Designing a minibinder against Fc receptor-like protein 5

The target is Fc receptor-like protein 5 from Percomorphaceae, possibly a single domain of it.

Target sequence: MDQTSLLWLFVSSLLFCTTNQASLTVSPSRSQMFKGEFVSLSCEEDDSSAGWKLRRNTTRDTRKECEDGWGIPAGSSCNISYMLPWDSGVYWCESREGATSNRINITVTGKIRLWS

Starting binder: QNVLSKESVKELSRLLSQVAKELDSKDRKKYLKYVERIYAVLDDPDQSAKQKIAAIINLLKEAKKLIKNKKARKKIQQIIKKLENN

Backbone model:
């Protein structure tokens, strides 16, 4: 195998790695939330045919996808209209074949009453 | 304004139960997850009565989107109207 063939194998593997990924985003763009906040989560994916689904692990849920006991699907997003402490946990996107996105650990805390 | 009255909470609970009675098992399961969140809002010591009412209205609007039964959707809308009129 000559150097040109090795370069093609190397380039091909880089292109393959970049085309089979998804990214989880959250709005607001932070990992700490307060009770009562509206939160929207989205899987941003290169290839919609890969069957990416948004999942979570919490004290109540194990690998539960959006709408299966939590969240409201809205286009490519999954919305939680009133965050509660029991929504704290790890969120990620998962493909049909088991590839995973970045993971976001969301922590939900109570608001402190402000004196004014 | 810190806490909704016991009478208001009891009436809300009765109305929420009437909605559940209209639903098949699939829609009832989804709806009851929203009812659970509504009770968590009612029990939240960090929210005023006004904040609780606003959150409950939003939760009911979201639950209505998940439910196809026309009679249940109409009952949910009636609860929303009652809460908006205070």
């Amino acid at each position: 195998m000559d150097q040109t063939s090795l370069l093609w194998l190397f380039v091909s593997s880089l292109l393959f790695c970049t085309t089979n990924q998804a990214s989880l985003t959250v709005s607001p763009s932070r990992s700490q939330m307060f009770k009562g906040e509206f939160v929207s989560l989205s899987c941003e994916e290169d290839d919609s045919s890969a069957g990416w689904k948004l999942r979570r692990n919490t004290t109540r849920d194990t690998r539960k996808e959006c709408e299966d006991g939590w969240g409201i699907p809205a286009g490519s997003s999954c919305n939680i209209s009133y965050m509660l402490p029991w929504d704290s946990g790890v969120y990620w996107c998962e493909s049909r074949e088991g590839a995973t996105s970045n993971r976001i650990n969301i922590t939900v805390t109570g608001k402190i009453r402000l004196w004014s | 304004q810190n806490v909704l009255s016991k009478e208001s909470v009891k009436e809300l609970s009765r109305l929420l139960s009437q909605v559940a009675k209209e639903l098949d098992s699939k829609d009832r399961k989804k709806y009851l997850k929203y009812v659970e969140r509504i009770y968590a809002v009612l029990d939240d010591p960090d929210q005023s009565a006004k904040q609780k009412i606003a959150a409950i209205i939003n939760l009911l609007k979201e639950a209505k989107k998940l439910i196809k039964n026309k009679k249940a959707r109409k009952k949910i809308q009636q609860i929303i109207k009652k809460l908006e009129n205070n």

No experiment stands behind these structures or binding outcomes; all are computed predictions.

Variant 1. L59Q and E62Q change the binder's helix 3, where L59 grazes target S81 and E62 rests against target I72. Do they compromise binding relative to the starting design? Prediction: yes, they do. The model cannot place this variant confidently, so the lost hydrophobic side chain and the lost charge are both possible causes.

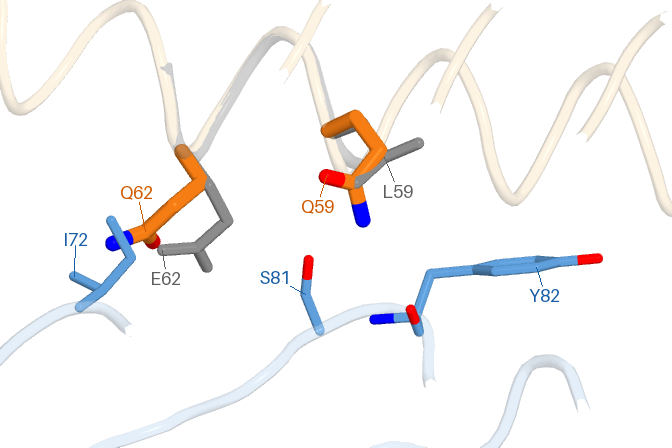
E62Q and L59Q overlaid on the earlier pose, with old side chains gray, new ones orange and target I72, S81 and Y82 blue. Only one of the repeated predictions is pictured each time, with dashes for its possible hydrogen bonds; the discussion ignores those that don't recur across predictions.

Variant 2. Y34I and A40L alter helix 2, where Y34 contacts target I72 and A40 lies against target L84 and W86. Should they go into affinity maturation? Prediction: no, they seem to undermine binding. No reliable pose emerges. Leucine may crowd the space alanine occupies, though Y34I could also contribute.

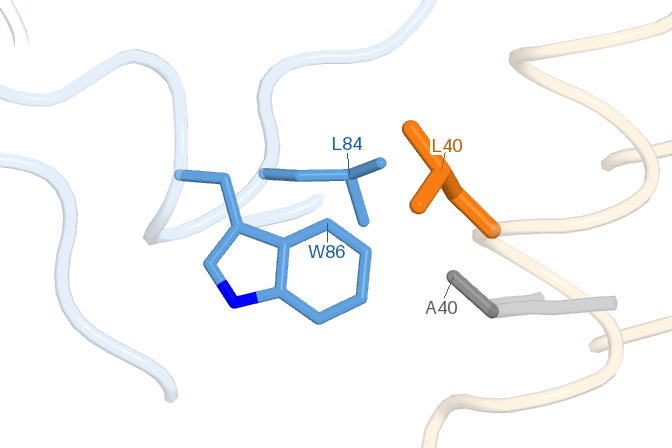
A40L beside target L84 and W86.

Variant 3. R37W comes with L59T, at the position skimming target S81. Binder R37, in helix 2, forms a salt bridge with target D87, hydrogen-bonds to the Y82 backbone and touches L84, while lying near the like-charged R56. How should this variant rank against the best design so far? Prediction: far below it. Its placement is uncertain. Tryptophan cannot form the salt bridge, a plausible cost alongside any from L59T.

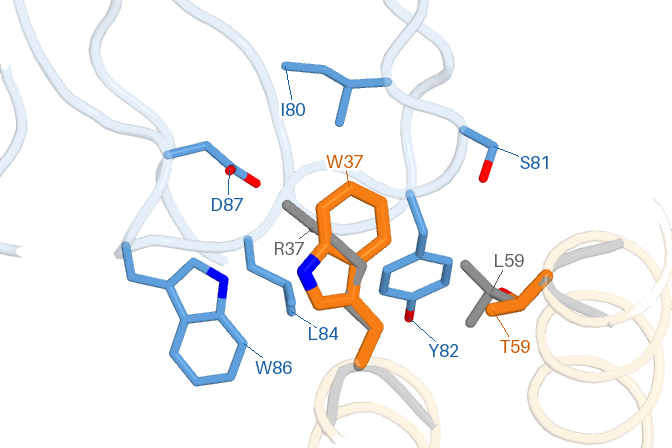
R37W and L59T overlaid on the earlier pose, near target Y82, L84, W86 and D87.

Variant 4. A40M enlarges the alanine against target L84 and W86, and L59V shortens the leucine near target S81. Would you keep this variant or drop it? Prediction: drop it; binding suffers. Again there is no dependable pose. Both enlargements of A40 have fared poorly, hinting at limited room, but neither comes alone.

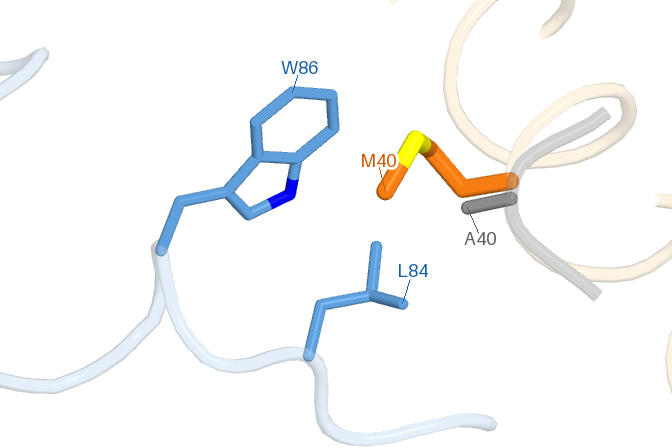
A40M beside target L84 and W86.

Variant 5. K30E reverses a helix 2 charge that brushes target E67, and A55L enlarges a helix 3 residue touching target Y82. Which direction does binding move? Prediction: downward. The model settles on no clear arrangement. Repulsion from target E67 or crowding at Y82 could be responsible.

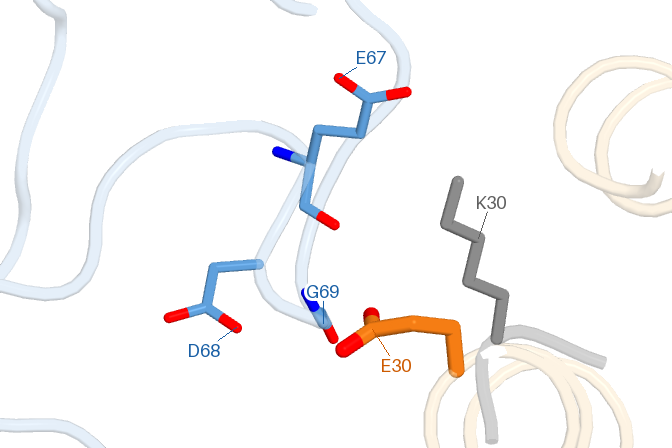
K30E near target E67, D68 and G69.

Variant 6. E36A removes a helix 2 glutamate that pairs with target R60 and leans on W86, while A55V changes the alanine against target Y82. Do they compromise binding? Prediction: no, it is about the same. Binder A36 hardly reaches W86, V55 keeps the Y82 contact, and binder K33 gains a hydrogen bond to the target D68 backbone. The R60 salt bridge appears dispensable, unless gains mask its loss. The starting design stays.

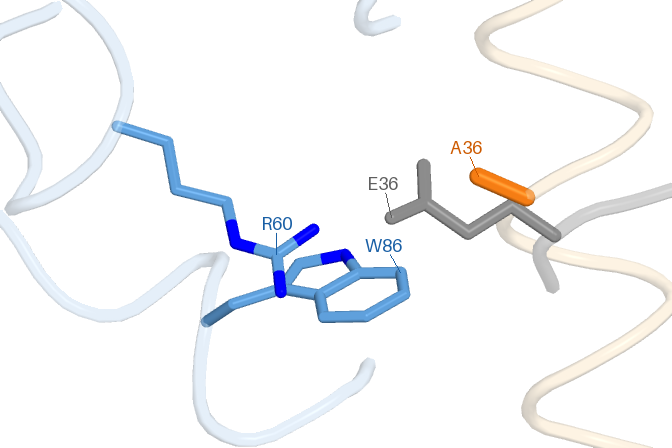
E36A with target R60 and W86.

Variant 7. E62D shortens the acidic side chain resting on target I72 by one carbon. Should it go into affinity maturation? Prediction: yes, it seems to boost binding greatly. Binder D62 retains the I72 contact and adds a hydrogen bond to target S81, although binder L66 leaves target E67. The shorter, less flexible side chain probably fits this spot better. E62D is carried forward.

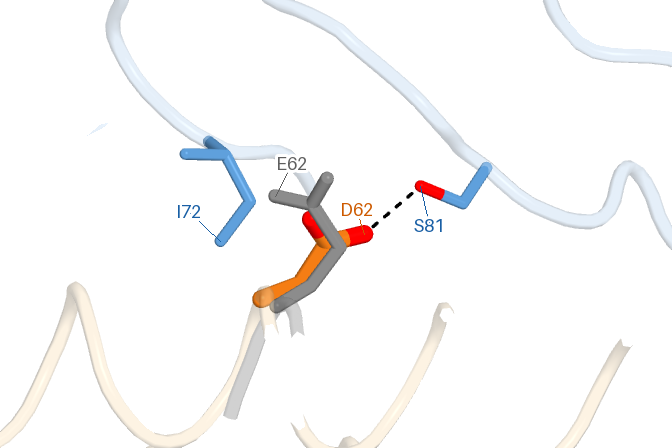
E62D with target I72 and S81.

Variant 8. E36Y replaces the glutamate contacting target R60 and W86, and D62L replaces the aspartate contacting target I72 and S81. Where should this variant rank against the best design so far? Prediction: far below it. No trustworthy pose is found. Leucine's side chain cannot hydrogen-bond to S81, and tyrosine may be too bulky at binder position 36.

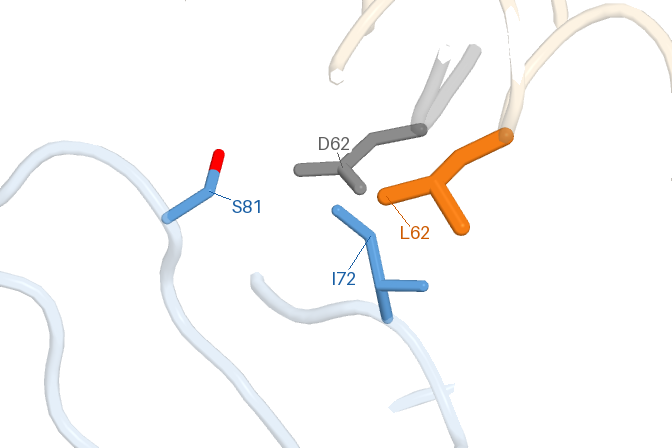
D62L with target I72 and S81.

Variant 9. Q47K changes a binder loop residue that grazes target Y82, and D62E lengthens the aspartate at target I72 and S81. Would you keep the pair or drop it? Prediction: drop it; binding suffers badly. The pose shifts, K47 brushes target K35 and Y82, and binder D46 loses its salt bridge to K35. The added positive charge may disturb that pairing. E62 still hydrogen-bonds to S81, so that bond alone cannot explain aspartate's advantage.

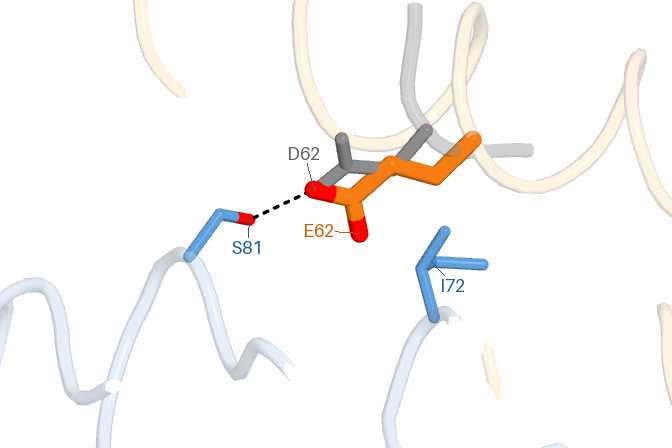
D62E with target I72 and S81.

Variant 10. K33P and Y34V replace helix 2 neighbors that touch target G69 and I72, respectively. Which way does binding move? Prediction: upward. Binder P33 still sits against G69, while V34 makes no lasting target contact. The contacts do not explain the gain, and neither mutation can take sole credit. Both are carried forward.

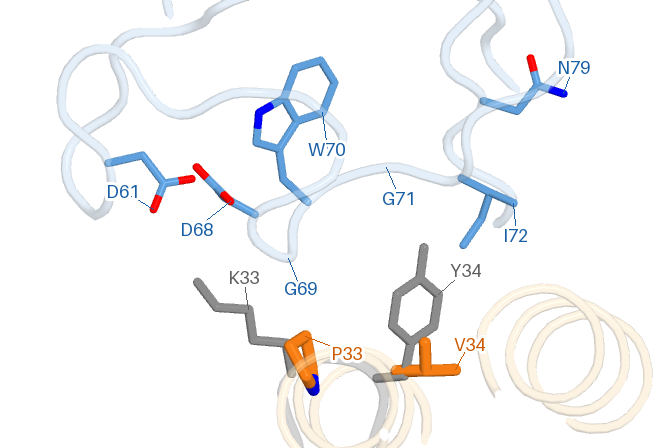
K33P and Y34V near target G69, W70, G71 and I72.

Variant 11. Q47L changes the loop residue now skimming target Y82 and K111, and N58I changes a helix 3 residue with no stable target contact. Do they compromise binding? Prediction: no, they improve it. Binder I58 settles against target S81, and L47 lightly touches Y82 and I112. Added nonpolar contact may outweigh two losses: binder A40's contact with target L84 and binder D44's hydrogen bond to Y82. Both mutations are carried forward.

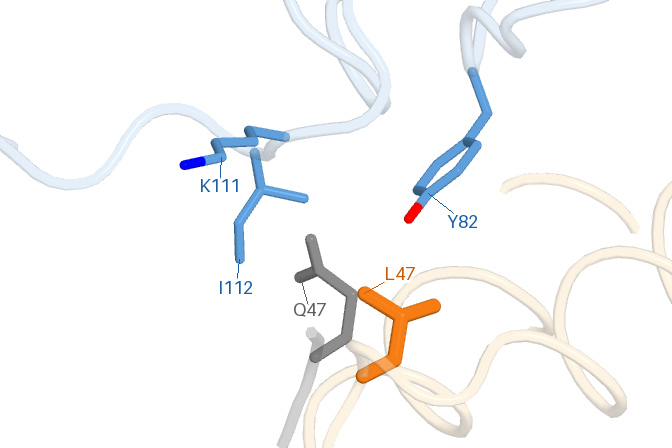
Q47L near target Y82, K111 and I112.

Variant 12. R37M replaces the arginine that contacts target Y82, L84, D87 and now W86. D44L replaces a loop aspartate paired with target K35. Should they enter affinity maturation? Prediction: no, they seem to undermine binding severely. The variant cannot be positioned with confidence, plausibly because two salt bridges go at once.

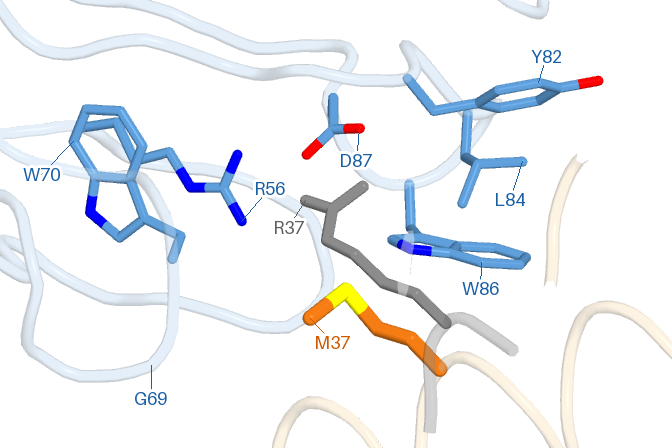
R37M among target R56, Y82, L84, W86 and D87.

Variant 13. R37F alone puts an aromatic ring in place of the arginine that bonds to target D87 and the Y82 backbone. How should it rank against the best design so far? Prediction: far below it. Binder F37 lies against target L84 and W86 but makes neither polar bond, and binder D46 loses its salt bridge to target K35. Nonpolar contact apparently cannot replace arginine's bonds, even with the repulsion from target R56 gone.

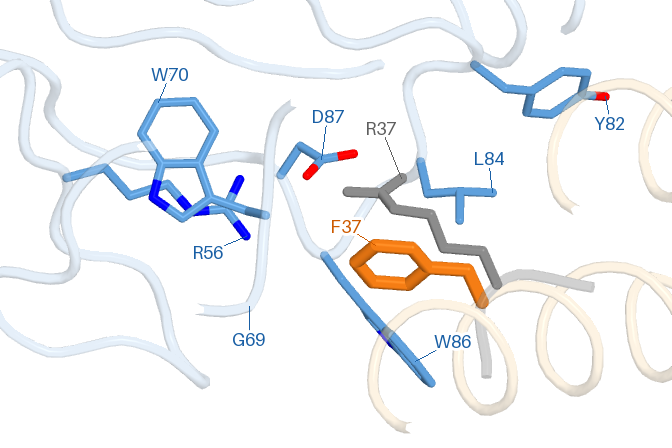
R37F among target R56, Y82, L84, W86 and D87.

Variant 14. R37M, at the arginine paired with target D87, comes with L66I, at a helix 3 leucine touching target I72. Would you keep or drop this variant? Prediction: drop it; binding suffers heavily. Binder I66 preserves the I72 contact, while M37 retains only target L84 and W86. The missing polar bonds are the likelier cause, and a new salt bridge from binder K30 to target E67 does not compensate.

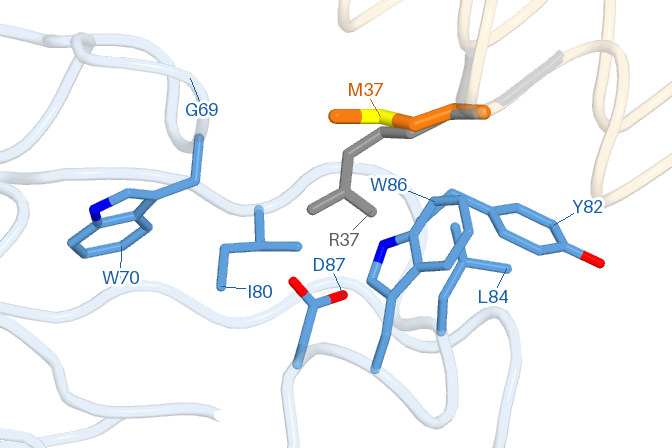
R37M near target Y82, L84, W86 and D87.

Variant 15. D62E and L66I change two binder residues resting on target I72, the first also hydrogen-bonded to target S81. Which direction does binding move? Prediction: sharply downward. All those contacts survive, so they do not explain the drop. Together with variant 7, this suggests that side-chain length matters at binder position 62, though L66I may share the blame.

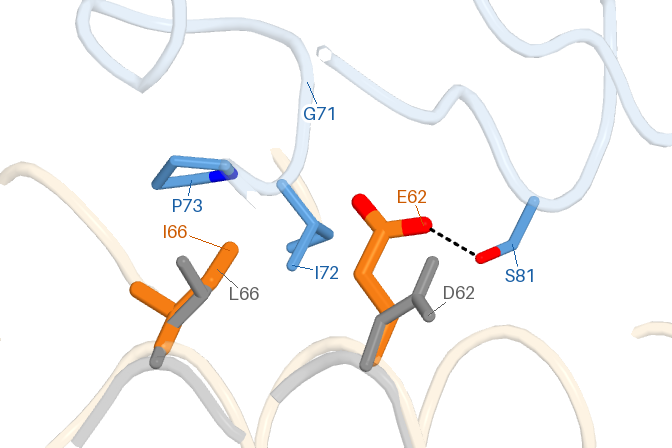
D62E and L66I near target G71, I72, P73 and S81.

Variant 16. R37L alone substitutes leucine for the arginine spanning target Y82, L84, W86 and D87. Does it compromise binding? Prediction: yes, severely. Binder L37 keeps L84 and W86 but forfeits the salt bridge and backbone hydrogen bond, and binder V41 and L59 lose contact with Y82. The arginine's charged tip probably anchors the surrounding interface too.

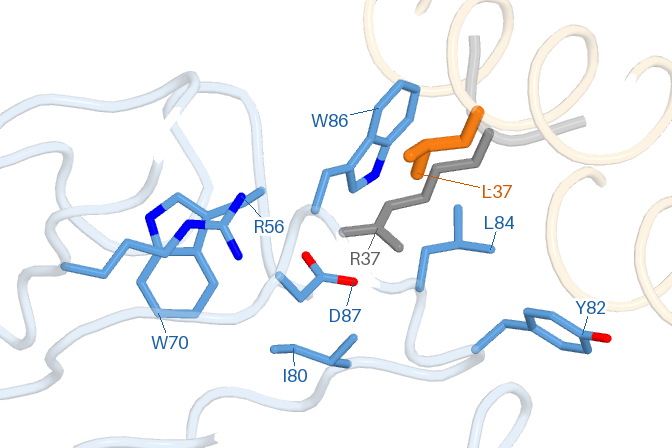
R37L among target R56, Y82, L84, W86 and D87.

Variant 17. A55I enlarges the alanine against target Y82, and K75L changes a helix 4 residue without steady target contact. Should they go into affinity maturation? Prediction: no, they seem to weaken binding. Binder I55 still meets Y82 and L75 remains uninvolved, but binder I58 and L59 lose target S81 and Y82, respectively. Isoleucine may push its neighbors away, whereas the smaller valine appeared tolerable.

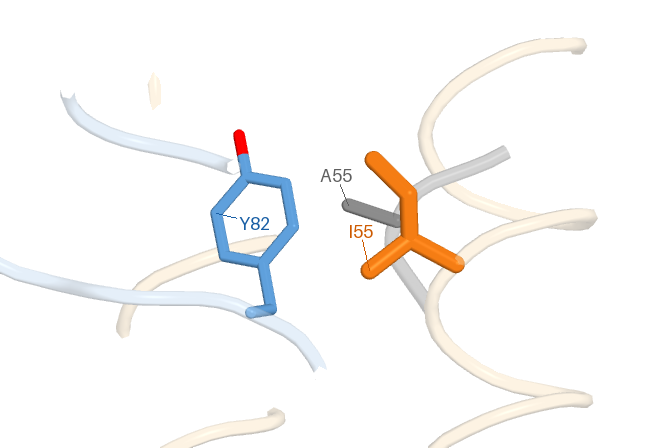
A55I against target Y82.

Variant 18. L59N and L66R replace helix 3 leucines that now contact target Y82 and I72, respectively. How should the variant rank against the best design so far? Prediction: far below it. Binder R66 touches target G69 and I72 and hydrogen-bonds to the G69 and G71 backbones. However, N59 only skims Y82, and binder V41 loses it. Looser packing around that ring may cost more than the new bonds supply.

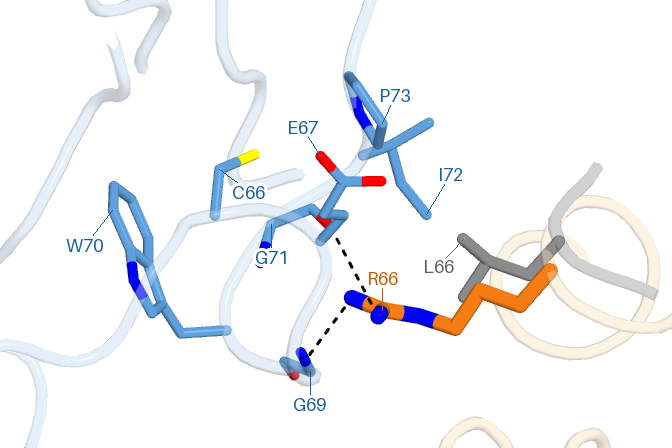
L66R near target G69, G71 and I72.

Variant 19. R37Y replaces the arginine paired with target D87, and L47W enlarges the loop leucine brushing target Y82 and I112. Would you keep or drop them? Prediction: drop them; binding suffers. Binder Y37 hydrogen-bonds to D87 and contacts target I80, Y82, L84 and W86. Binder W47 hydrogen-bonds to Y82 and reaches target G36 and L114. These additions may soften the loss of arginine's charge, since the decline is milder than with its other replacements.

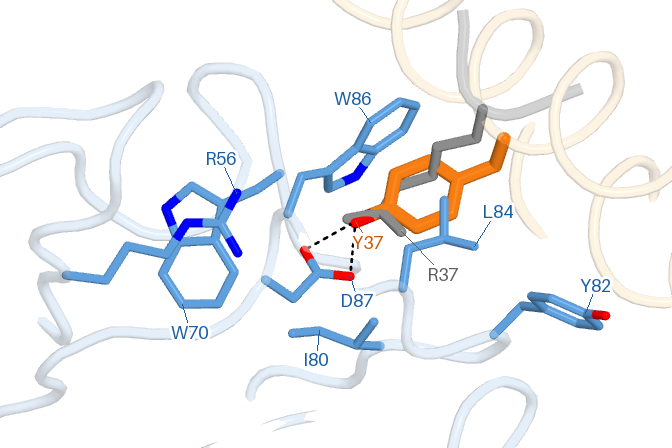
R37Y among target I80, Y82, L84, W86 and D87.

The best design overall is variant 11, carrying K33P, Y34V, Q47L, N58I and E62D. It is predicted to bind far better than the start, with a confidently modelled interface.

Final binder: QNVLSKESVKELSRLLSQVAKELDSKDRKKYLPVVERIYAVLDDPDLSAKQKIAAIIILLKDAKKLIKNKKARKKIQQIIKKLENN

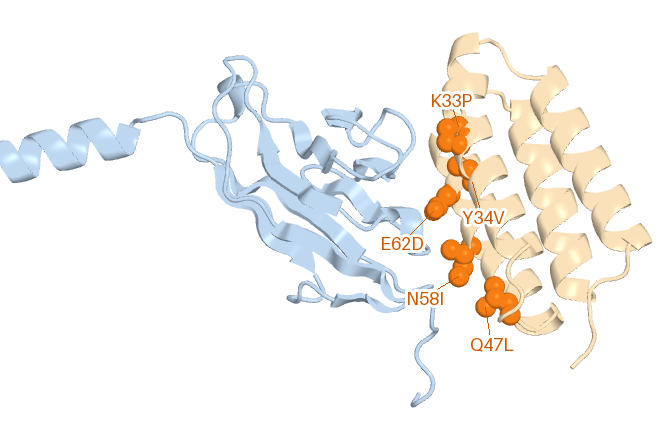
The final complex, with the target pale blue, the binder pale orange and the mutated side chains as orange spheres.

The predictions favor two polar anchors on the binder. One is arginine at 37, bonding to target D87 and the Y82 backbone while lying against L84 and W86. The other is aspartate at 62, touching target I72 and hydrogen-bonding to S81.

Around these, they favor nonpolar binder residues: V41, A55 and L59 against target Y82, I58 against S81, L66 against I72 and A40 against W86. Binder P33 with V34, and L47 with I58, are supported only as pairs. The acidic binder residues D44 and D46 complement target K35, while E36's salt bridge to target R60 looks less important.

The predictions argue most clearly against replacing binder R37 with an uncharged residue or lengthening D62. With less certainty, because these mutations come in pairs, they also disfavor bulk at binder positions 40 and 55, polar residues at 59 and lysine at 47.